An antibody Fv against an SRPBCC family protein

We start with an antibody Fv whose second heavy-chain loop lies against the strands of an SRPBCC family protein, with the light chain alongside. Nothing here is measured in a lab: every structure and outcome is computed.

The target: MTIVVTDFIKAPIERVWMIVADFSGLKRWHPEVVQCETVGHGVGALRTVHFRDWWATERLERLDGLEHVIKYTVVECSRVANIGVKGCITLTPLSAESTRIDWVAGLDARSEHAADVNMALKAYYPTRIGHLKAALGLLG

The starting design: VH: EVQLVQSGRGLVRPGGSLRLSCAASGFTFSLTQMSWVRQGPGMGLEWVSTISQLGYRTYYVDSVKGRFTISRDNSKDTLFLHMTSLRAEDTAVYYCAKHGTGPDSESALDSWGQGTLVTVSS VL: DIVMTQSPSTLSASVGDRVTITCRASQSIYDLLAWYQQKPGKAPKLLMYKASNLHTGVPSRFSGSGSGTEFTLTISSLQTDDFATYYCQKYYLNKFTFGPGTKVEIK

Backbone model:
């Protein structure tokens, strides 16, 4: 029921991590983000990400620079069906200049919204990884 | 049936304080954004404040920032507006309102309380 | 800040007339506009949301259109219950702004 999106980035893991781990910096590289507001620092911090016609507040659940893992939960959302989505991004080094990204996310299978929400996330996340690649100066 | 039942009238001197309440029923309060909207005598509607579902985010019209605090108690399905440093121009009927929770309706206020008159005068 | 205007400010009409009220935003708000009806001494009631979606229970004689900076509310055949003040309202980045209102009066 949770979805997994995997991709490969031609950049050192620490360069990729500097972007992914920057919880408050999403607007700098995600072109669809109109505004990003953050309260707090580290685990427990909240970010509210505004898009053209919707928003979500995500709580940072884990930020592990040694294992290159970031976890978050959507705790509030203008699209009520999305409340409770959990996400996890894990980076794995493939070489000195290459990184694997795994993005696992979704709603609990018991939610009546899980199928629709998880399908939309699966369609959306490849585009967001594309934005990450563009921020690193990569083409495609 | 959605109901929003507000506290009674307030009369207060300039510089004074007042807390308004709004009791909610007939919907899942903790999944619903709430707002306050006011209307001065003979005037149009003015949005005052919005609070997110769990209260992690609050928003205010500039004229009330630093003076008004919106809050909610999700265990009692109640919305509040704490007003301080009140001015004559704050005299209005104050409505609590709920945001829609259906597709595309979250940008609208689909149910309103009966209104509470607040009068600020010396 | 996005400024909202409405025209006309007051409109005189008879039962059965087609009535059109216009709302304008100073910059694009896409389709993020709602319409409300208010009668004296009463709380506002939601009529339309997201420009063209009719709220549950609102008679089908009400319709909304527009996007960007210009929006209209139309009452196809005015009824006695429709004499009221009508407000548009934008929503953007969790902030609401209401238009100044259009009063619809009996001719």
């Amino acid at each position: 029921m949770t979805i997994v999106v995997t991709d490969f980035i031609k950049a050192p893991i620490e360069r990729v991590w500097m972007i992914v781990a920057d919880f408050s910096g999403l607007k700098r590289w995600h072109p669809e983000v109109v505004q990003c507001e953050t309260v707090g620092h580290g685990v427990g911090a909240l970010r509210t990400v505004h898009f053209r016609d919707w928003w979500a507040t995500e709580r940072l659940e884990r930020l592990d620079g040694l294992e290159h893992v970031i976890k978050y939960t959507v705790v509030e959302c203008s699209r009520v069906a999305n409340i409770g989505v959990k996400g996890c991004i894990t980076l794995t080094p493939l070489s000195a200049e290459s990184t694997r990204i795994d993005w696992v996310a979704g709603l609990d299978a018991r939610s009546e919204h899980a199928a629709d929400v998880n399908m939309a996330l699966k369609a959306y996340y490849p585009t967001r990884i594309g934005h990450l690649k563009a921020a690193l100066g990569l083409l495609g | 049936e959605v109901q929003l039942v507000q506290s009674g009238r307030g009369l207060v001197r300039p510089g004074g304080s007042l807390r308004l309440s709004c009791a909610a029923s007939g919907f899942t309060f903790s999944l619903t954004q709430m707002s306050w909207v006011r209307q001065g005598p003979g005037m149009g509607l003015e949005w005052v404040s919005t609070i997110s579902q769990l209260g992690y985010r609050t928003y205010y019209v500039d004229s009330v920032k630093g003076r008004f605090t919106i809050s909610r108690d999700n265990s009692k399905d109640t919305l509040f507006l704490h007003m301080t440093s009140l001015r004559a121009e704050d005299t209005a009927v104050y409505y609590c309102a709920k945001h829609g929770t259906g597709p595309d309706s979250e940008s609208a206020l689909d149910s309103w309380g009966q209104g509470t008159l607040v009068t600020v005068s010396s | 800040d996005i400024v909202m205007t409405q025209s006309p400010s007051t409109l005189s009409a008879s039962v059965g007339d087609r009535v059109t009220i216009t709302c304008r935003a100073s910059q694009s708000i896409y389709d993020l506009l709602a319409w409300y009806q208010q009668k004296p001494g009463k709380a506002p009631k939601l009529l339309m949301y997201k420009a063209s979606n009719l709220h549950t229970g609102v008679p089908s004689r009400f319709s909304g259109s527009g996007s960007g900076t210009e929006f209209t509310l139309t009452i196809s055949s005015l009824q006695t219950d429709d004499f009221a003040t009508y407000y548009c309202q934008k929503y953007y980045l969790n902030k609401f702004t209401f238009g100044p209102g259009t009063k619809v009066e009996i001719k």

Binder residues carry H: or L: for heavy or light chain and are numbered sequentially along each; target residues have no prefix. H:S52 rests against W55 and hydrogen bonds to E76, as does the backbone from H:L54 to H:Y56. The third heavy loop reaches S78 and V80, while the light chain covers V34, H50, R52 and D53. Each design is built on and compared with the best so far, the incumbent.

The first design changes S to N at position H:52 and T to N at H:101. Its predicted grip is far looser. The serine met W55 and E76, and the threonine touched V80, but now the binder cannot be placed reliably. Asparagine may crowd the serine's site, though either mutation could be responsible.

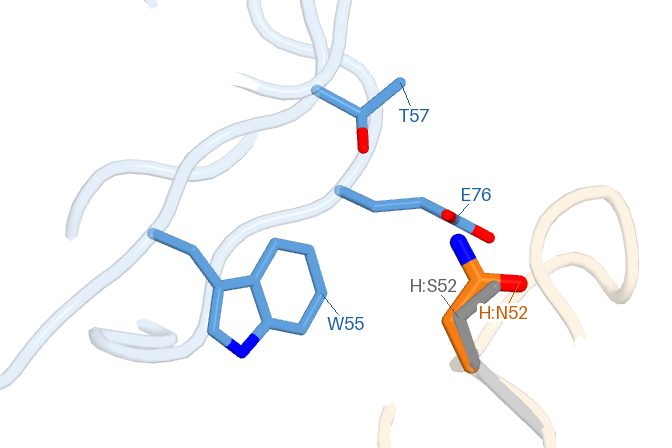
S to N at H:52, overlaid on the earlier pose, with the old side chain gray, the new orange, and target W55, T57 and E76 blue. Dashes in these pictures mark polar contacts in a single prediction; the discussion ignores those that don't recur across predictions.

Next come L to A at H:54 and T to S at H:101. The computed outcome is a wash. Alanine keeps the backbone bond and packing with E76, suggesting that leucine's bulk is dispensable. Serine lets go of V80.

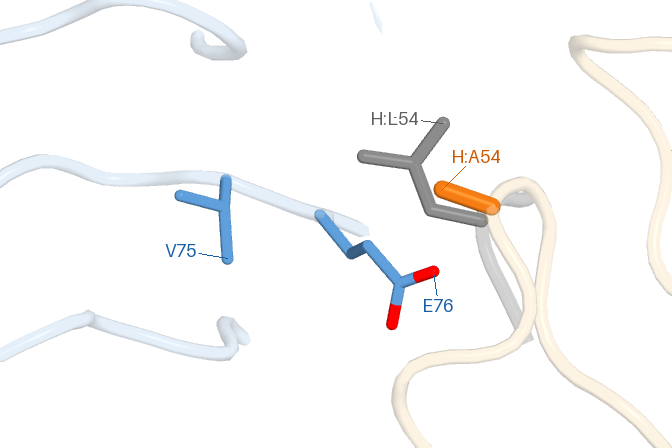
L to A at H:54, beside V75 and E76.

In the model, Q to F at H:53 with N to P at L:94 appears to leave the Fv much worse at binding. No trustworthy pose emerges. Glutamine bonded to the C77 backbone and asparagine to W55, and neither new side chain can make those hydrogen bonds.

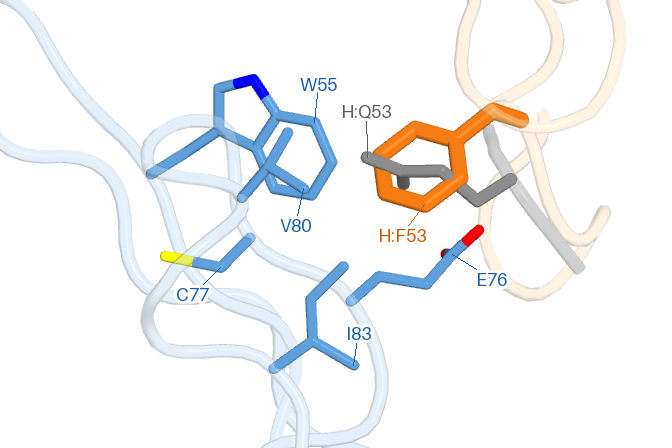
Q to F at H:53, near W55, C77 and I83.

Here's what S to N at H:52 with L to M at L:93 does: it sharply lowers predicted affinity. The leucine lay against V34 and H50; the new contacts are uncertain. Suspicion falls on the asparagine, which the first design shares.

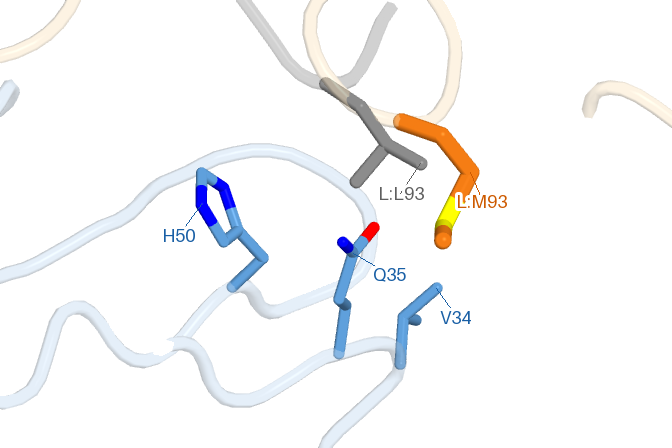
L to M at L:93, with V34, Q35 and H50.

With L to K at H:31 and L to F at L:93, the modelled grip is about as tight as before. Lysine settles against V80, which leucine only grazed. Phenylalanine keeps H50 and trades V34 for Q35, so that spot seems to accept a larger hydrophobic group.

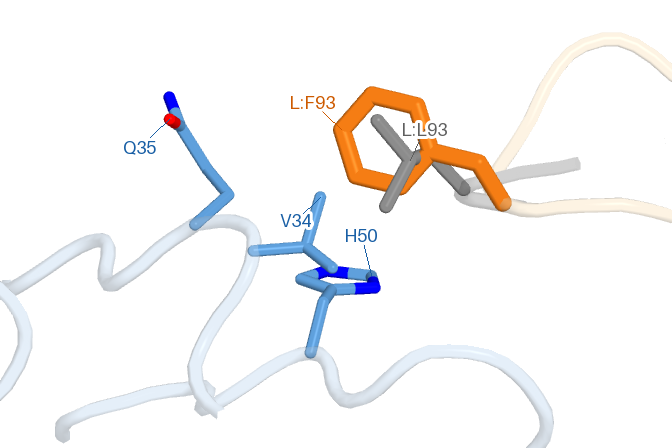
L to F at L:93, with V34, Q35 and H50.

For S to L at H:52 and G to S at H:55, the predicted outcome is a large loss. Both original residues bonded to E76, and the variant has no dependable placement. Leucine lacks the hydroxyl, and replacing glycine may strain the turn around E76.

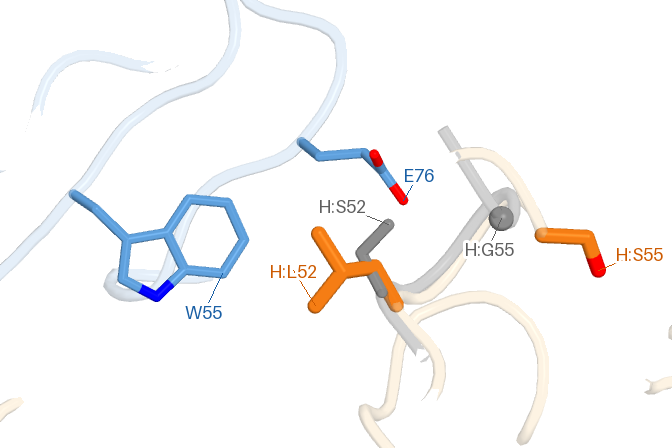
S to L at H:52 and G to S at H:55, near W55 and E76.

Changing Y to G at H:56 and T to S at H:101 appears, in the model, to weaken binding greatly. The pose is uncertain, but glycine cannot replace a ring that covered L46, V75 and E76. Since H:S101 was tolerated earlier, the missing ring is the likelier cause.

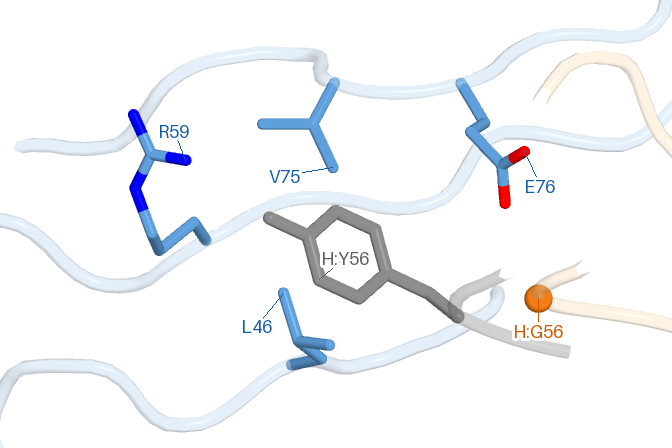
Y to G at H:56, among L46, R59, V75 and E76.

Now take S to K at H:52 and Q to M at H:53: computed affinity falls steeply. The old side chains bonded to E76 and the C77 backbone; the new ones cannot be located with confidence. Lysine complements E76 in charge but may be too long here.

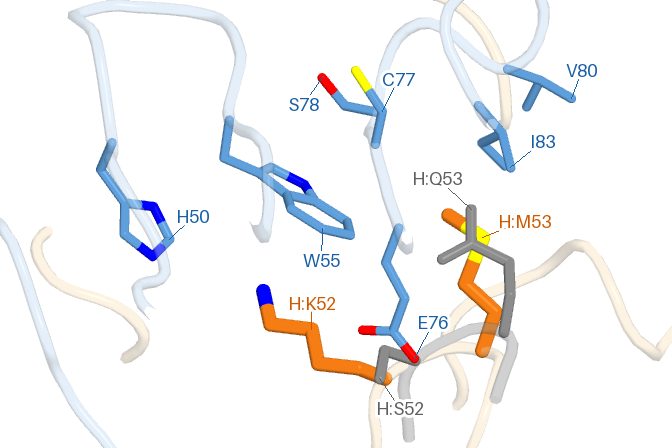
Q to M at H:53 and S to K at H:52, near W55, E76 and C77.

With S to T at H:52 and S to H at H:107, the predicted grip is tighter. Threonine keeps serine's hold on W55 and E76 while adding a methyl group. Histidine reaches W55 from a position that had no steady contact. Elsewhere, H:Y56 gains a bond to R59 and L:K50 loses its salt bridge to D53. Fuller packing around W55 may explain the gain, and both mutations enter the incumbent.

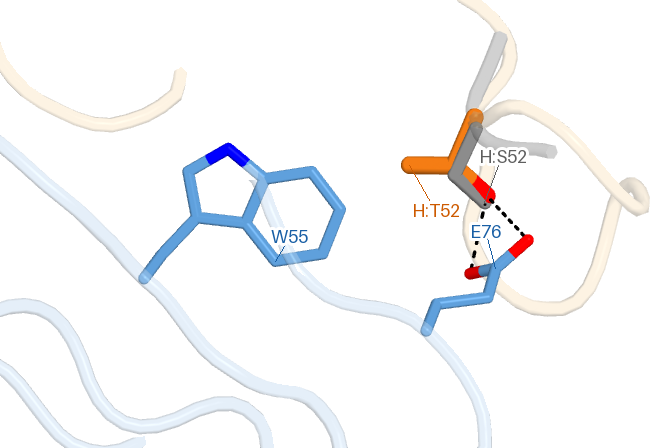
S to T at H:52, beside W55 and E76.

Against this incumbent, Q to S at H:53 with L to V at L:32 is a predicted wash. Serine gives up glutamine's bonds to E76 and C77, while valine still touches D53. A new bond from H:H107 to the D53 backbone may compensate.

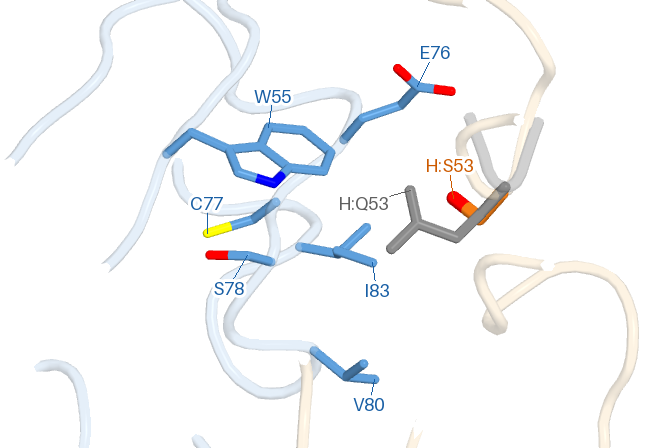
Q to S at H:53, near E76, C77 and I83.

In the model, Y to F at H:56 with Y to N at L:92 leaves binding no better or worse. Phenylalanine loses the R59 bond but preserves the packing, suggesting that the ring matters more than the hydroxyl. L:Y92 only brushed V34 and R52, and asparagine finds no lasting partner.

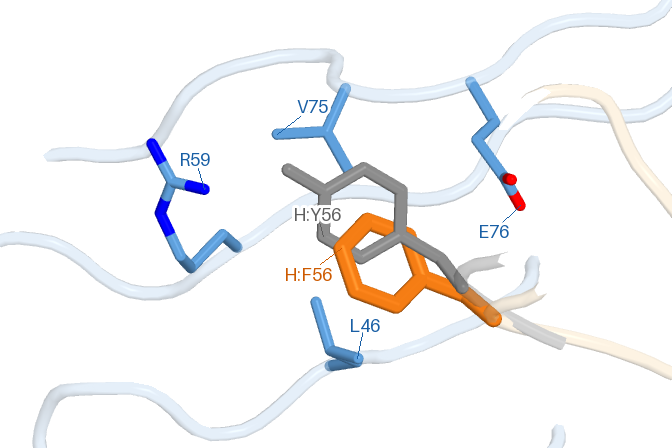
Y to F at H:56, among L46, R59, V75 and E76.

Here's what T to K at H:52 with R to K at H:57 does: it greatly lowers expected affinity. Threonine held W55 and E76, and arginine paired with E37 and bonded to T48. No reliable pose remains, which again fits a shortage of room at H:52 without isolating it.

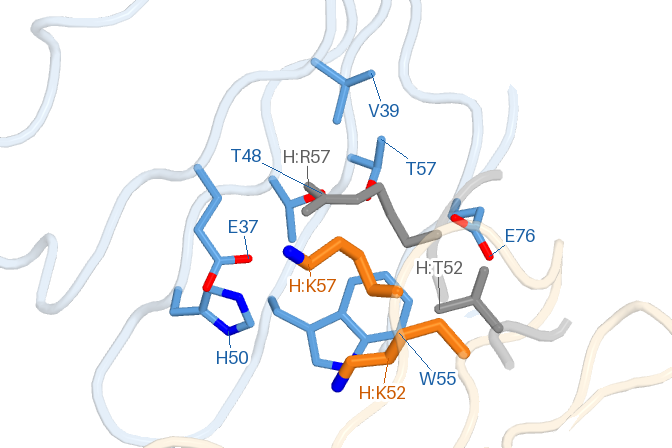
R to K at H:57 and T to K at H:52, near E37, T48, W55 and E76.

With R to P at H:57 and D to Y at L:31, the computed grip is much looser. The aspartate had no steady partner, whereas arginine engaged E37 and T48. Proline removes that side chain and may distort the loop, although the pose is too uncertain to tell.

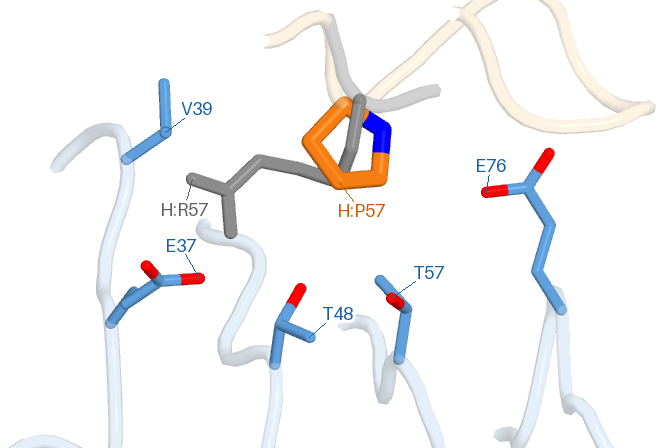
R to P at H:57, overlaid on the earlier pose, near E37 and T48.

For L to V at H:31 and Y to M at H:59, the predicted outcome is about even. Valine maintains leucine's contact with V80. Methionine drops tyrosine's hydrogen bond to E37, which therefore looks dispensable.

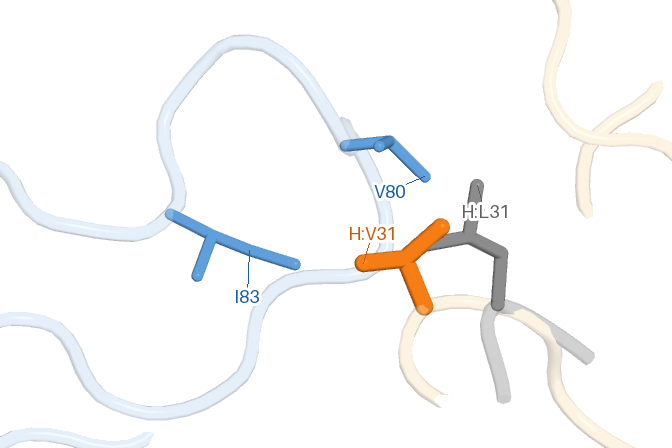
L to V at H:31, beside V80 and I83.

In the model, Y to D at H:59 with L to I at L:32 appears to improve binding, and both are carried forward. Aspartate loses the E37 bond, and isoleucine touches D53 as leucine did. H:R57 gives up its E37 salt bridge and lies against T48 and W55, while H:Q53 reaches I83. That repacking may help; the mutated residues' own contacts do not explain the gain.

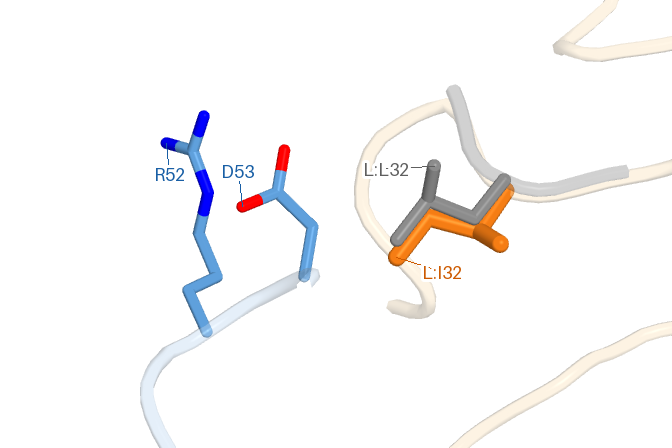
L to I at L:32, with the old binder overlaid on the new pose, beside R52 and D53.

Now take E to A at H:106 and I to V at L:32: predicted affinity rises, giving a new incumbent. The smaller residues keep their respective contacts with S78 and D53, and L:K50 now rests against D53. Trimming may allow a closer fit, or spare the cost of partly burying glutamate, but neither mutation is tested alone.

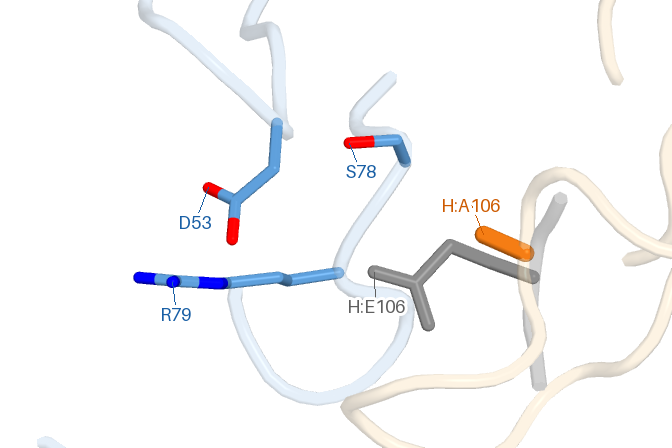
E to A at H:106, near D53, S78 and R79.

This design is the best overall, predicted to bind far better than the start. Its sequence: VH: EVQLVQSGRGLVRPGGSLRLSCAASGFTFSLTQMSWVRQGPGMGLEWVSTITQLGYRTDYVDSVKGRFTISRDNSKDTLFLHMTSLRAEDTAVYYCAKHGTGPDSAHALDSWGQGTLVTVSS VL: DIVMTQSPSTLSASVGDRVTITCRASQSIYDVLAWYQQKPGKAPKLLMYKASNLHTGVPSRFSGSGSGTEFTLTISSLQTDDFATYYCQKYYLNKFTFGPGTKVEIK

It carries H:T52, H:D59, H:A106, H:H107 and L:V32. In its confidently modelled interface, the histidine bonds to the D53 backbone.

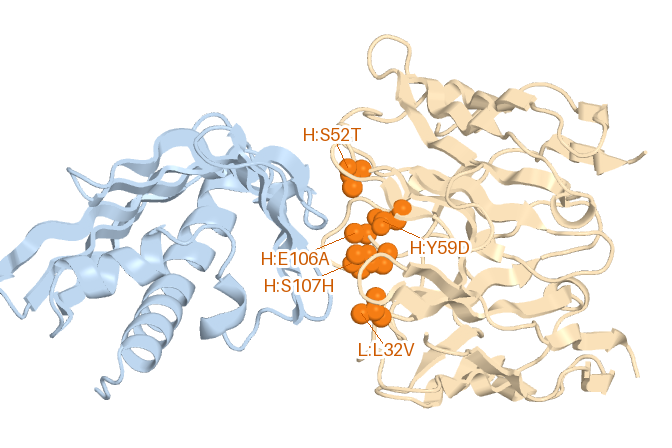
The final complex, with the target pale blue, the binder pale orange and changed side chains as orange spheres.

So what does this target want? The predictions favor a heavy-chain loop that offers E76 backbone hydrogen bonds from H:54 through H:56, with a small hydroxyl-bearing residue at H:52 against W55 and an aromatic ring at H:56 over L46 and V75. The best design keeps glycine at H:55 and arginine at H:57, the latter along T48 and W55.

Around that core, they favor threonine at H:52 together with histidine at H:107, an aliphatic residue at L:32 against D53, and a hydrophobic one at L:93 against H50. Aspartate at H:59 and alanine at H:106 are each favored alongside a change at L:32, while H:31, H:54 and H:101 seem more forgiving. With the caution that all mutations come in pairs, the predictions argue against anything larger than threonine at H:52, removing the ring at H:56, and proline at H:57 or L:94.